# Tuning an antibody against an XRE-family transcriptional regulator

The target was a Lachnospiraceae transcriptional regulator containing an XRE-family helix-turn-helix domain.

Target sequence: MEYEGWKVGQEIRKLRNQKNMTIEELSFKLGMSTSHINQLELGSRKMSIDLLYKIMGELEADANTVLAIPVKSEKRKGISIDAELEGIPSEKKMYLMGIFSQMIQTFPGELC

Starting antibody Fv, numbered sequentially along each chain: VH: EVQLQQPGPVLVKPGASVRMSCKASGYTFTDHGINWVKQSHGKSLEWIGIIAPKNDLTKYNQKFKGKATLTVDTSSSTAYMELNSLTSEDSAVYYCTRIDVTDESYRGLAYWGQGTSVTVSS VL: DVVLTQTPLSLPVNIGDQASISCKSTKSLLYDEEIAELDWYLQKPGQSPQLLIYLVSNRYSGVPDRFSGSGSGTDFTLKISRVEAEDLGVYYCFQSLRGRTFGSGTKLEIK

Predicted complex (target, then binder):
């Protein structure tokens, strides 16, 4: 897995905008120059580990998010099922959930 | 067009305070910080501090902590600097200035007010 | 703290001469061997400073191509290939990597 500056920079910018911060405000809080943060967001600079820790704290994000690393988790799988059921009438949703429950209960234990 | 407007010269007495303005126009005031710079007669420029108008965050050069106070009035797009306990060493021209930065580029302190000359005289 | 020392303090020239101004930093202005954060300003008589060069070598909009900046680390140079009357004034370097510091200034003036 390689450091991809343009993806990391996009994620930092996205997180900063979600916090309604300007580049100058983020540079304030990080103790970095405005040009440094601008170049980081454009992907023309890499961040140090020390800067990563500061960014995680100020933008309230974990390292995988800031570094644009894909994450697989049980929460994502559960959210995906709920998302697939979104917009389905309650009657159909209950029916489908019943089928899923039955499939889980009857599924061989060594195949999961 | 980005403009920073500062008042003309002021004469003040030692021990007093002075508050000078920097009225911004031509851009969204809350998107950029306002820096302040001191220029003593015949001497180099000194960075005093910066204020971010969106949330009133300030950062000061250690030399000017306790001497300068930076504030903003967002409704009038105006930044202010107050200098207290004035001495002859505070006689200088004071500039406000703003960085030219966008998502596409950083270009430095491109926008400057015309400066306010402060003379501290008995 | 970073100190920027400029040489010479005064540079007398004739119109049409080449001029060269040095700025030396007490600490490296490179972060992780990347672009140095040093800018150049001109203050003409009776005027506010104006941005000439940002990030060592990039000319600001409207700055003539007779101005060029170079350097790395701790040593930086501003060159004017052919001095014109409108170039007269005081030149300052500026760093923003560690705090914000202006250089001592170099006055470009007619011989």
């Amino acid at each position: 897995m390689e450091y991809e500056g343009w993806k990391v920079g996009q994620e930092i910018r996205k997180l900063r905008n979600q916090k309604n911060m300007t580049i100058e405000e983020l540079s304030f809080k990080l103790g970095m120059s405005t040009s440094h943060i601008n170049q980081l967001e454009l992907g023309s600079r890499k961040m140090s580990i020390d800067l990563l820790y500061k960014i995680m704290g100020e933008l309230e994000a974990d390292a995988n998010t800031v570094l644009a690393i894909p994450v697989k988790s049980e929460k994502r799988k559960g959210i995906s099922i709920d998302a697939e059921l979104e917009g389905i009438p309650s009657e159909k949703k209950m029916y489908l959930m019943g089928i899923f429950s039955q499939m889980i209960q009857t599924f061989p234990g060594e195949l999961c | 067009e980005v403009q920073l407007q500062q008042p003309g010269p002021v004469l003040v007495k030692p021990g007093a305070s002075v508050r000078m303005s920097c009225k911004a126009s031509g851009y969204t005031f809350t998107d950029h910080g306002i820096n302040w710079v001191k220029q003593s007669h015949g001497k180099s420029l000194e960075w005093i501090g910066i204020i971010a108008p969106k949330n009133d965050l300030t950062k000061y050069n250690q030399k000017f902590k306790g001497k300068a106070t930076l504030t903003v009035d967002t409704s009038s797009s105006t930044a202010y600097m107050e200098l207290n306990s004035l001495t002859s060493e505070d006689s200088a021209v004071y500039y406000c200035t703003r960085i030219d930065v966008t998502d596409e580029s950083y270009r430095g302190l491109a926008y400057w007010g015309q400066g306010t000359s402060v003379t501290v005289s008995s | 703290d970073v100190v920027l020392t400029q040489t010479p303090l005064s540079l007398p020239v004739n119109i049409g001469d080449q001029a060269s101004i040095s700025c030396k930093s007490t600490k490296s202005l490179l972060y992780d061997e990347e672009i140095a954060e040093l800018d150049w300003y001109l203050q003409k008589p009776g005027q506010s400073p104006q941005l000439l060069i940002y990030l060592v070598s990039n000319r600001y909009s409207g700055v003539p191509d007779r101005f060029s900046g170079s350097g790395s680390g701790t040593d930086f140079t501003l060159k004017i290939s052919r001095v014109e009357a409108e170039d007269l004034g005081v030149y300052y370097c500026f760093q923003s990597l560690r705090g914000r510091t202006f250089g001592s200034g170099t006055k470009l003036e007619i011989k």

Every structure and outcome below came from computational prediction of the binding interface, and none was measured.

## 1. H:K54S

H:K54, in CDR-H2, hydrogen-bonded to the backbone of target N20 and rested against E25 (H: and L: mark the antibody's heavy and light chains, and target residues have no prefix). With serine there, the mutant ranked lower than the starting design, which remained the reference. Its position on the target could not be predicted reliably, but serine was probably too short to reach the lysine's partners.

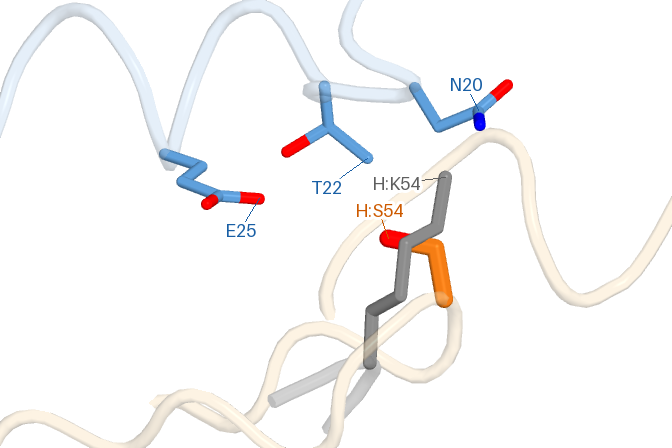
H:K54S, with the old side chain in gray, the new one in orange, and target residues N20, T22 and E25 in blue. Here and below, any dashes link polar atoms that lie close in one sampled model; a bond that most other predictions lack is treated as absent in the text.

## 2. L:S96F

In CDR-L3, L:S96 only grazed S33. Substituting phenylalanine weakened the modelled interaction. No dependable arrangement emerged, leaving the cause open, though a large ring may not have fitted where a small polar group had been.

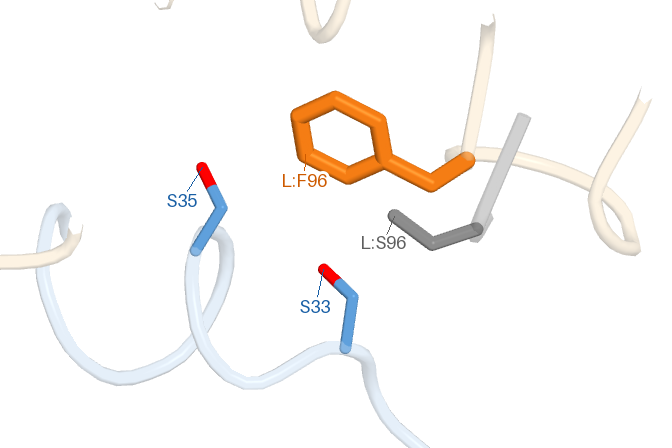
L:S96F beside target residues S33 and S35.

## 3. L:Y31W

The ring of L:Y31, in CDR-L1, lay against M32 and H36, and the residue hydrogen-bonded to S48. The tryptophan mutant ranked about level with the reference, so tyrosine stayed. Tryptophan gave up those contacts and merely brushed R45, which left its unchanged standing unexplained.

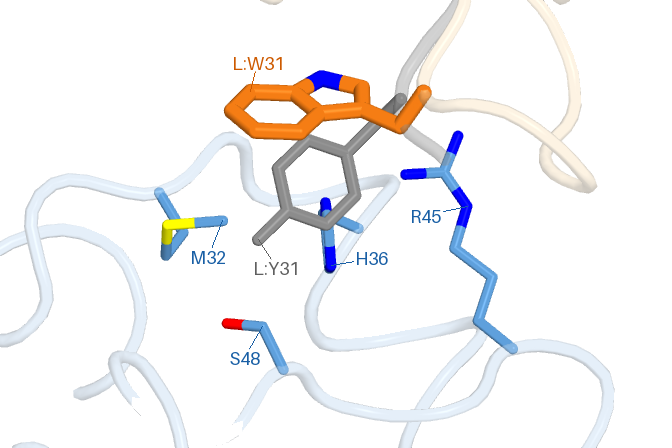
L:Y31W with target residues M32, H36, R45 and S48.

## 4. L:Y31N

Asparagine was next to replace the tyrosine that met M32, H36 and S48. This substitution was expected to reduce affinity, and the model was too uncertain to assign new contacts. Since tryptophan had been tolerated, the position seemed to need bulk or aromatic character, which a small amide lacks.

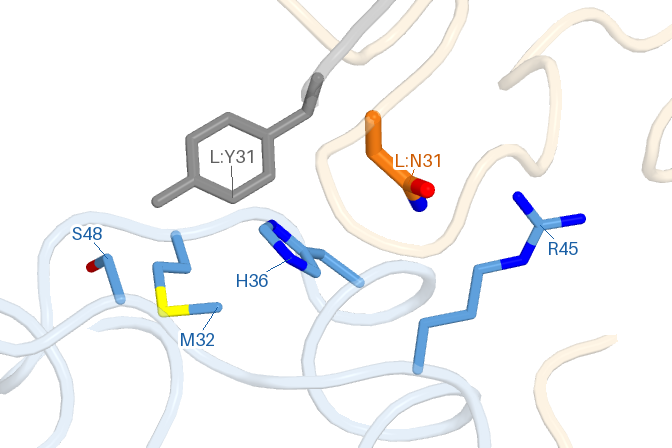
L:Y31N with target residues M32, H36, R45 and S48.

## 5. H:G33K

H:G33, in CDR-H1, hydrogen-bonded to E24 through its own backbone. Changing it to lysine made the modelled interaction far weaker, with no trustworthy placement on the target. A positive charge near a glutamate can look attractive, but glycine often sits where there is no room for a side chain. Lysine plausibly blocked the close approach that the backbone bond required.

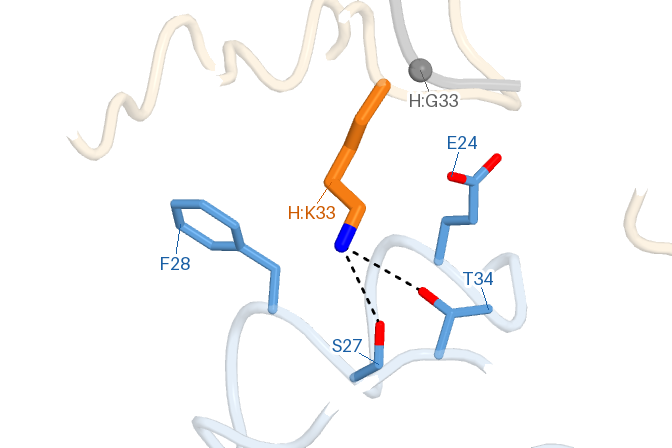
H:G33K among target residues E24, S27, F28 and T34.

## 6. H:Y106F

H:Y106, in CDR-H3, lay across T34, S35 and N38, and its backbone hydrogen-bonded to N38. The phenylalanine mutant, lacking only the hydroxyl, ranked lower. Its contacts could not be established, and the old ones offered no clear explanation, because both ring and backbone remained. The hydroxyl may simply have suited this polar stretch of helix.

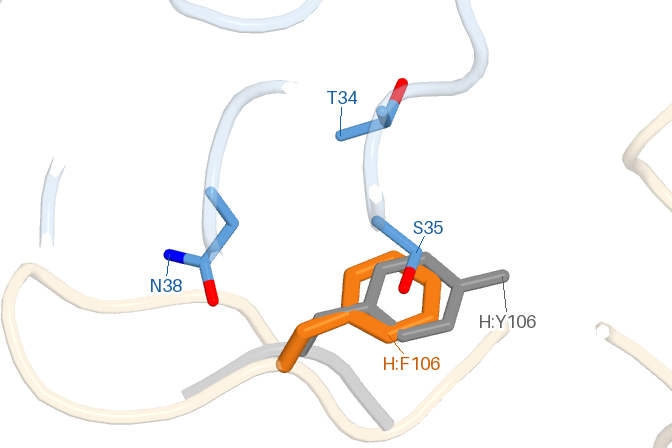
H:Y106F alongside target residues T34, S35 and N38.

## 7. L:L55N

L:L55, in CDR-L2, made glancing contact with S35 and Q39. Predicted affinity fell when it became asparagine, and the starting design was still the reference. There was no reliable structure to interpret. Leucine may have supported neighboring antibody loops in a way that a polar residue of similar size could not.

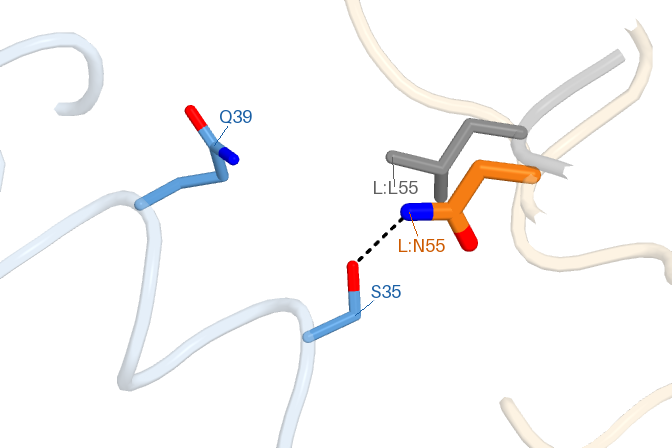
L:L55N near target residues S35 and Q39.

## 8. H:I99L

H:I99, in CDR-H3, only just reached E24 and T34. Swapping it for leucine strengthened the modelled interaction, and this mutant became the reference.

Leucine settled against both target residues, while H:K54 gained packing against N20. The two isomers differ in where they branch, and moving the branch one carbon outward probably put nonpolar bulk within reach of the T34 methyl group and the carbon stem of E24.

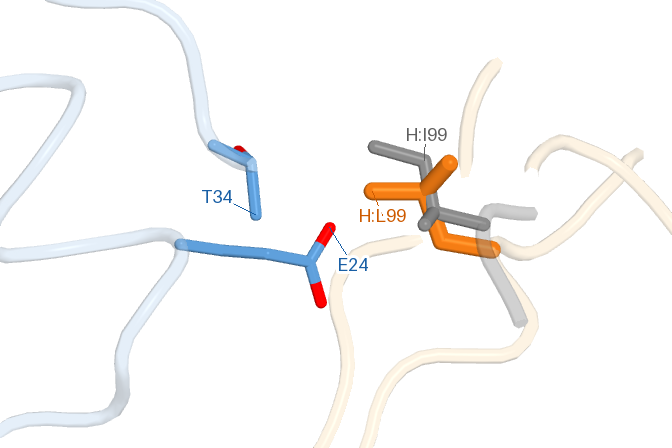
H:I99L with target residues E24 and T34.

## 9. H:N55H

In CDR-H2, H:N55 formed a hydrogen bond with E25. Histidine in its place was expected to enhance affinity, and it was carried forward alongside H:I99L.

The new residue still hydrogen-bonded to E25 through its side chain, and now also bonded through its backbone and pressed against the glutamate. The likely advantage was that an imidazole ring kept the polar pairing while offering a broader surface.

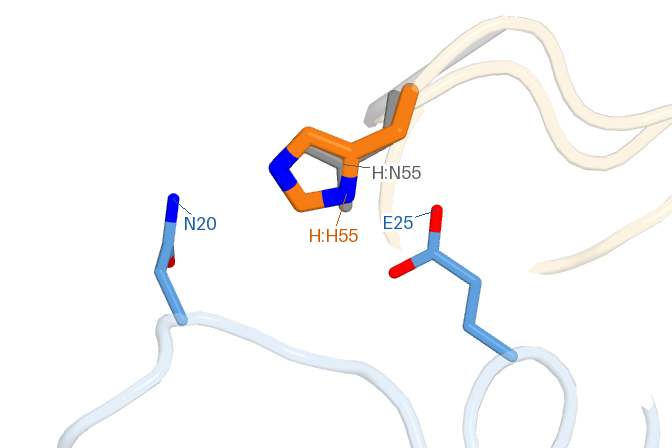
H:N55H beside target residues N20 and E25.

## 10. L:Y31F

In the updated reference, L:Y31 leaned on M32 and H36 and made a backbone hydrogen bond to R45. Phenylalanine left the ranking essentially unchanged and was not adopted.

The ring kept M32 and H36, but the bond to R45 disappeared. Elsewhere, H:A52 gained contact with F28 and L:I35 with Q39, while H:K59 lost F28 and H:V101 lost E24. These shifts may have offset one another. Taken with tryptophan and asparagine, the result suggested that an aromatic side chain mattered here more than the hydroxyl did.

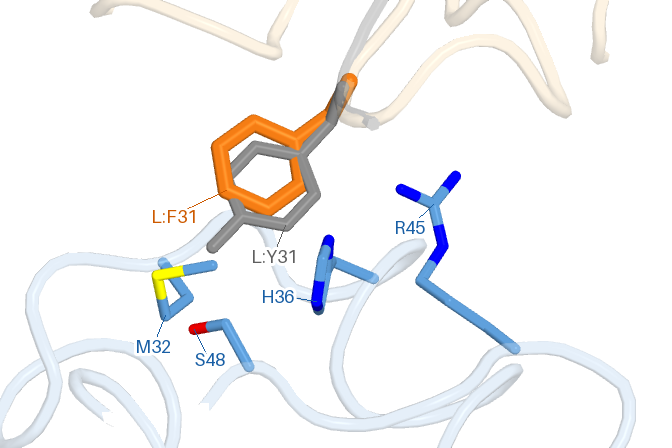
L:Y31F with target residues M32, H36, R45 and S48.

## 11. H:T30L

H:T30, in CDR-H1, had only faint contact with T22. A leucine substitution made no appreciable difference to predicted affinity, so threonine was retained. Leucine's contact with T22 was just as marginal, suggesting that the position was too peripheral for extra nonpolar surface to count.

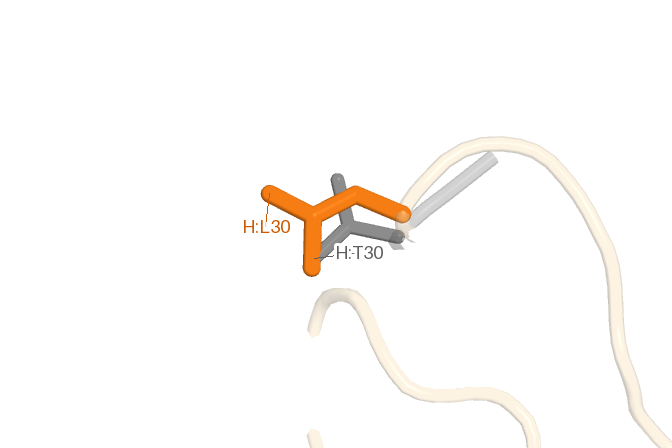
H:T30L, with no target residue close enough to be drawn.

## 12. H:E104N

H:E104, in CDR-H3, skimmed R13 and L42. With asparagine there, the modelled interaction was about as strong as before, and the reference stood. The amide made the same light contacts. Removing the negative charge probably cost little because the glutamate had not formed a salt bridge with R13.

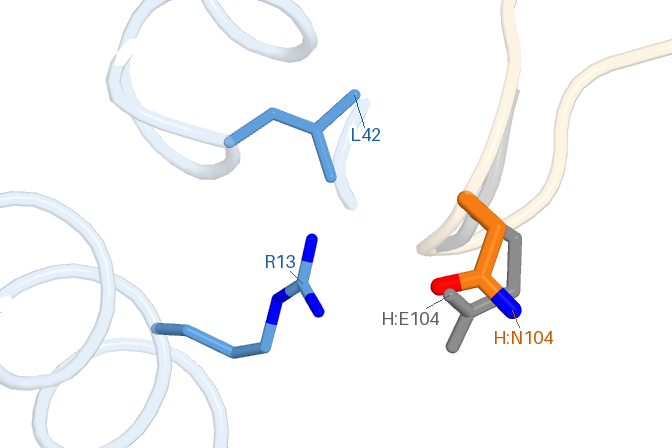
H:E104N near target residues R13 and L42.

## 13. H:A52L

The methyl group of H:A52, in CDR-H2, sat against E25. Enlarging it to leucine produced a mutant that ranked higher and took over as the reference.

Leucine spanned E24, E25 and F28. Hydrogen bonds also appeared from H:H32 to E24 and from H:K54 to N20, and L:I35 came up against R45, although H:K54 lost its packing against T22. The larger side chain probably filled spare room along the helix, where the F28 ring and the glutamates' carbon stems offered nonpolar surface.

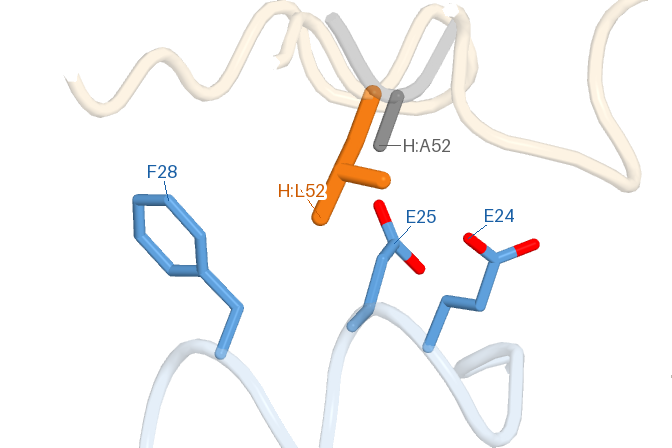
H:A52L with target residues E24, E25 and F28.

## 14. H:E104D

By now H:E104 lay loosely against R13, N38 and L42. Shortening it to aspartate neither raised nor lowered the ranking appreciably, and glutamate stayed.

Aspartate did form a salt bridge with R13. In addition, H:D103 gained a backbone hydrogen bond to N38 and H:K54 regained T22, while L:I35 lost its packing against R45. The new ion pair may have done little more than repay the cost of taking water away from its charges.

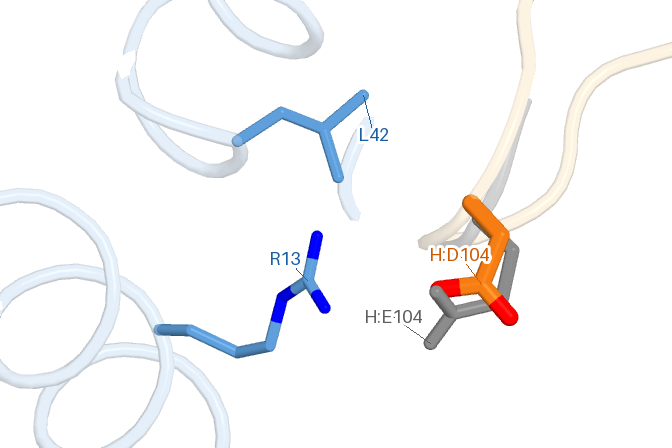
H:E104D near target residues R13 and L42.

## The final design

The best design combined H:A52L/H:N55H/H:I99L and ranked far higher than the start. Its interface was predicted with moderate confidence.

Final sequence: VH: EVQLQQPGPVLVKPGASVRMSCKASGYTFTDHGINWVKQSHGKSLEWIGIILPKHDLTKYNQKFKGKATLTVDTSSSTAYMELNSLTSEDSAVYYCTRLDVTDESYRGLAYWGQGTSVTVSS VL: DVVLTQTPLSLPVNIGDQASISCKSTKSLLYDEEIAELDWYLQKPGQSPQLLIYLVSNRYSGVPDRFSGSGSGTDFTLKISRVEAEDLGVYYCFQSLRGRTFGSGTKLEIK

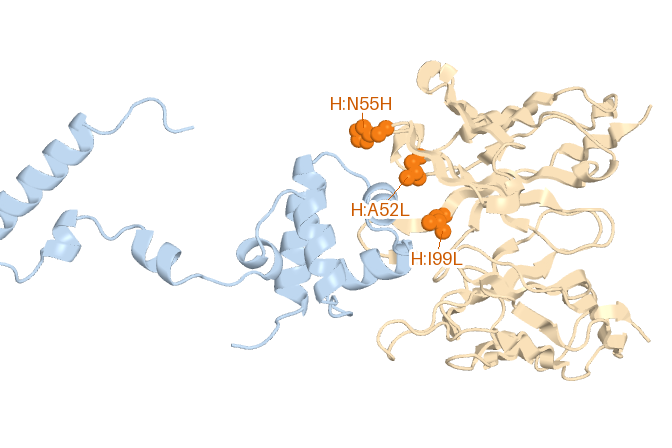
The whole final complex, with the target in pale blue, the antibody in pale orange and the side chains that differ from the start as orange spheres.

## What this target wants from a binder

The predictions favored a closer fit around the target helix carrying E24, E25 and F28, which every retained substitution touched. That meant leucine at H:52 and H:99 for nonpolar packing, and histidine at H:55 to combine packing with hydrogen bonds. Around them, H:H32 and the backbone of H:G33 bonded to E24, H:L57 and H:K59 covered F28, and the long side chain of H:K54 reached N20.

The rest of the modelled interface mixed packing with charge pairing. H:V101 and H:Y106 lay against T34, the backbone of H:T102 bonded to N38, and L:I35 met Q39 and R45. An aromatic residue was preferred at L:31, beside M32 and H36. The acidic H:D103 and L:E37 paired with R16 and R45 respectively, although neither was varied.

The predictions argued most strongly against replacing H:G33 with lysine. They also disfavored a bulky ring at L:96, small polar replacements at H:54, L:31 and L:55, and removal of the H:Y106 hydroxyl. Substitutions at H:30 and H:104 offered little, even with a new salt bridge. The predicted gains came from fitting side chains more snugly against target residues they already reached.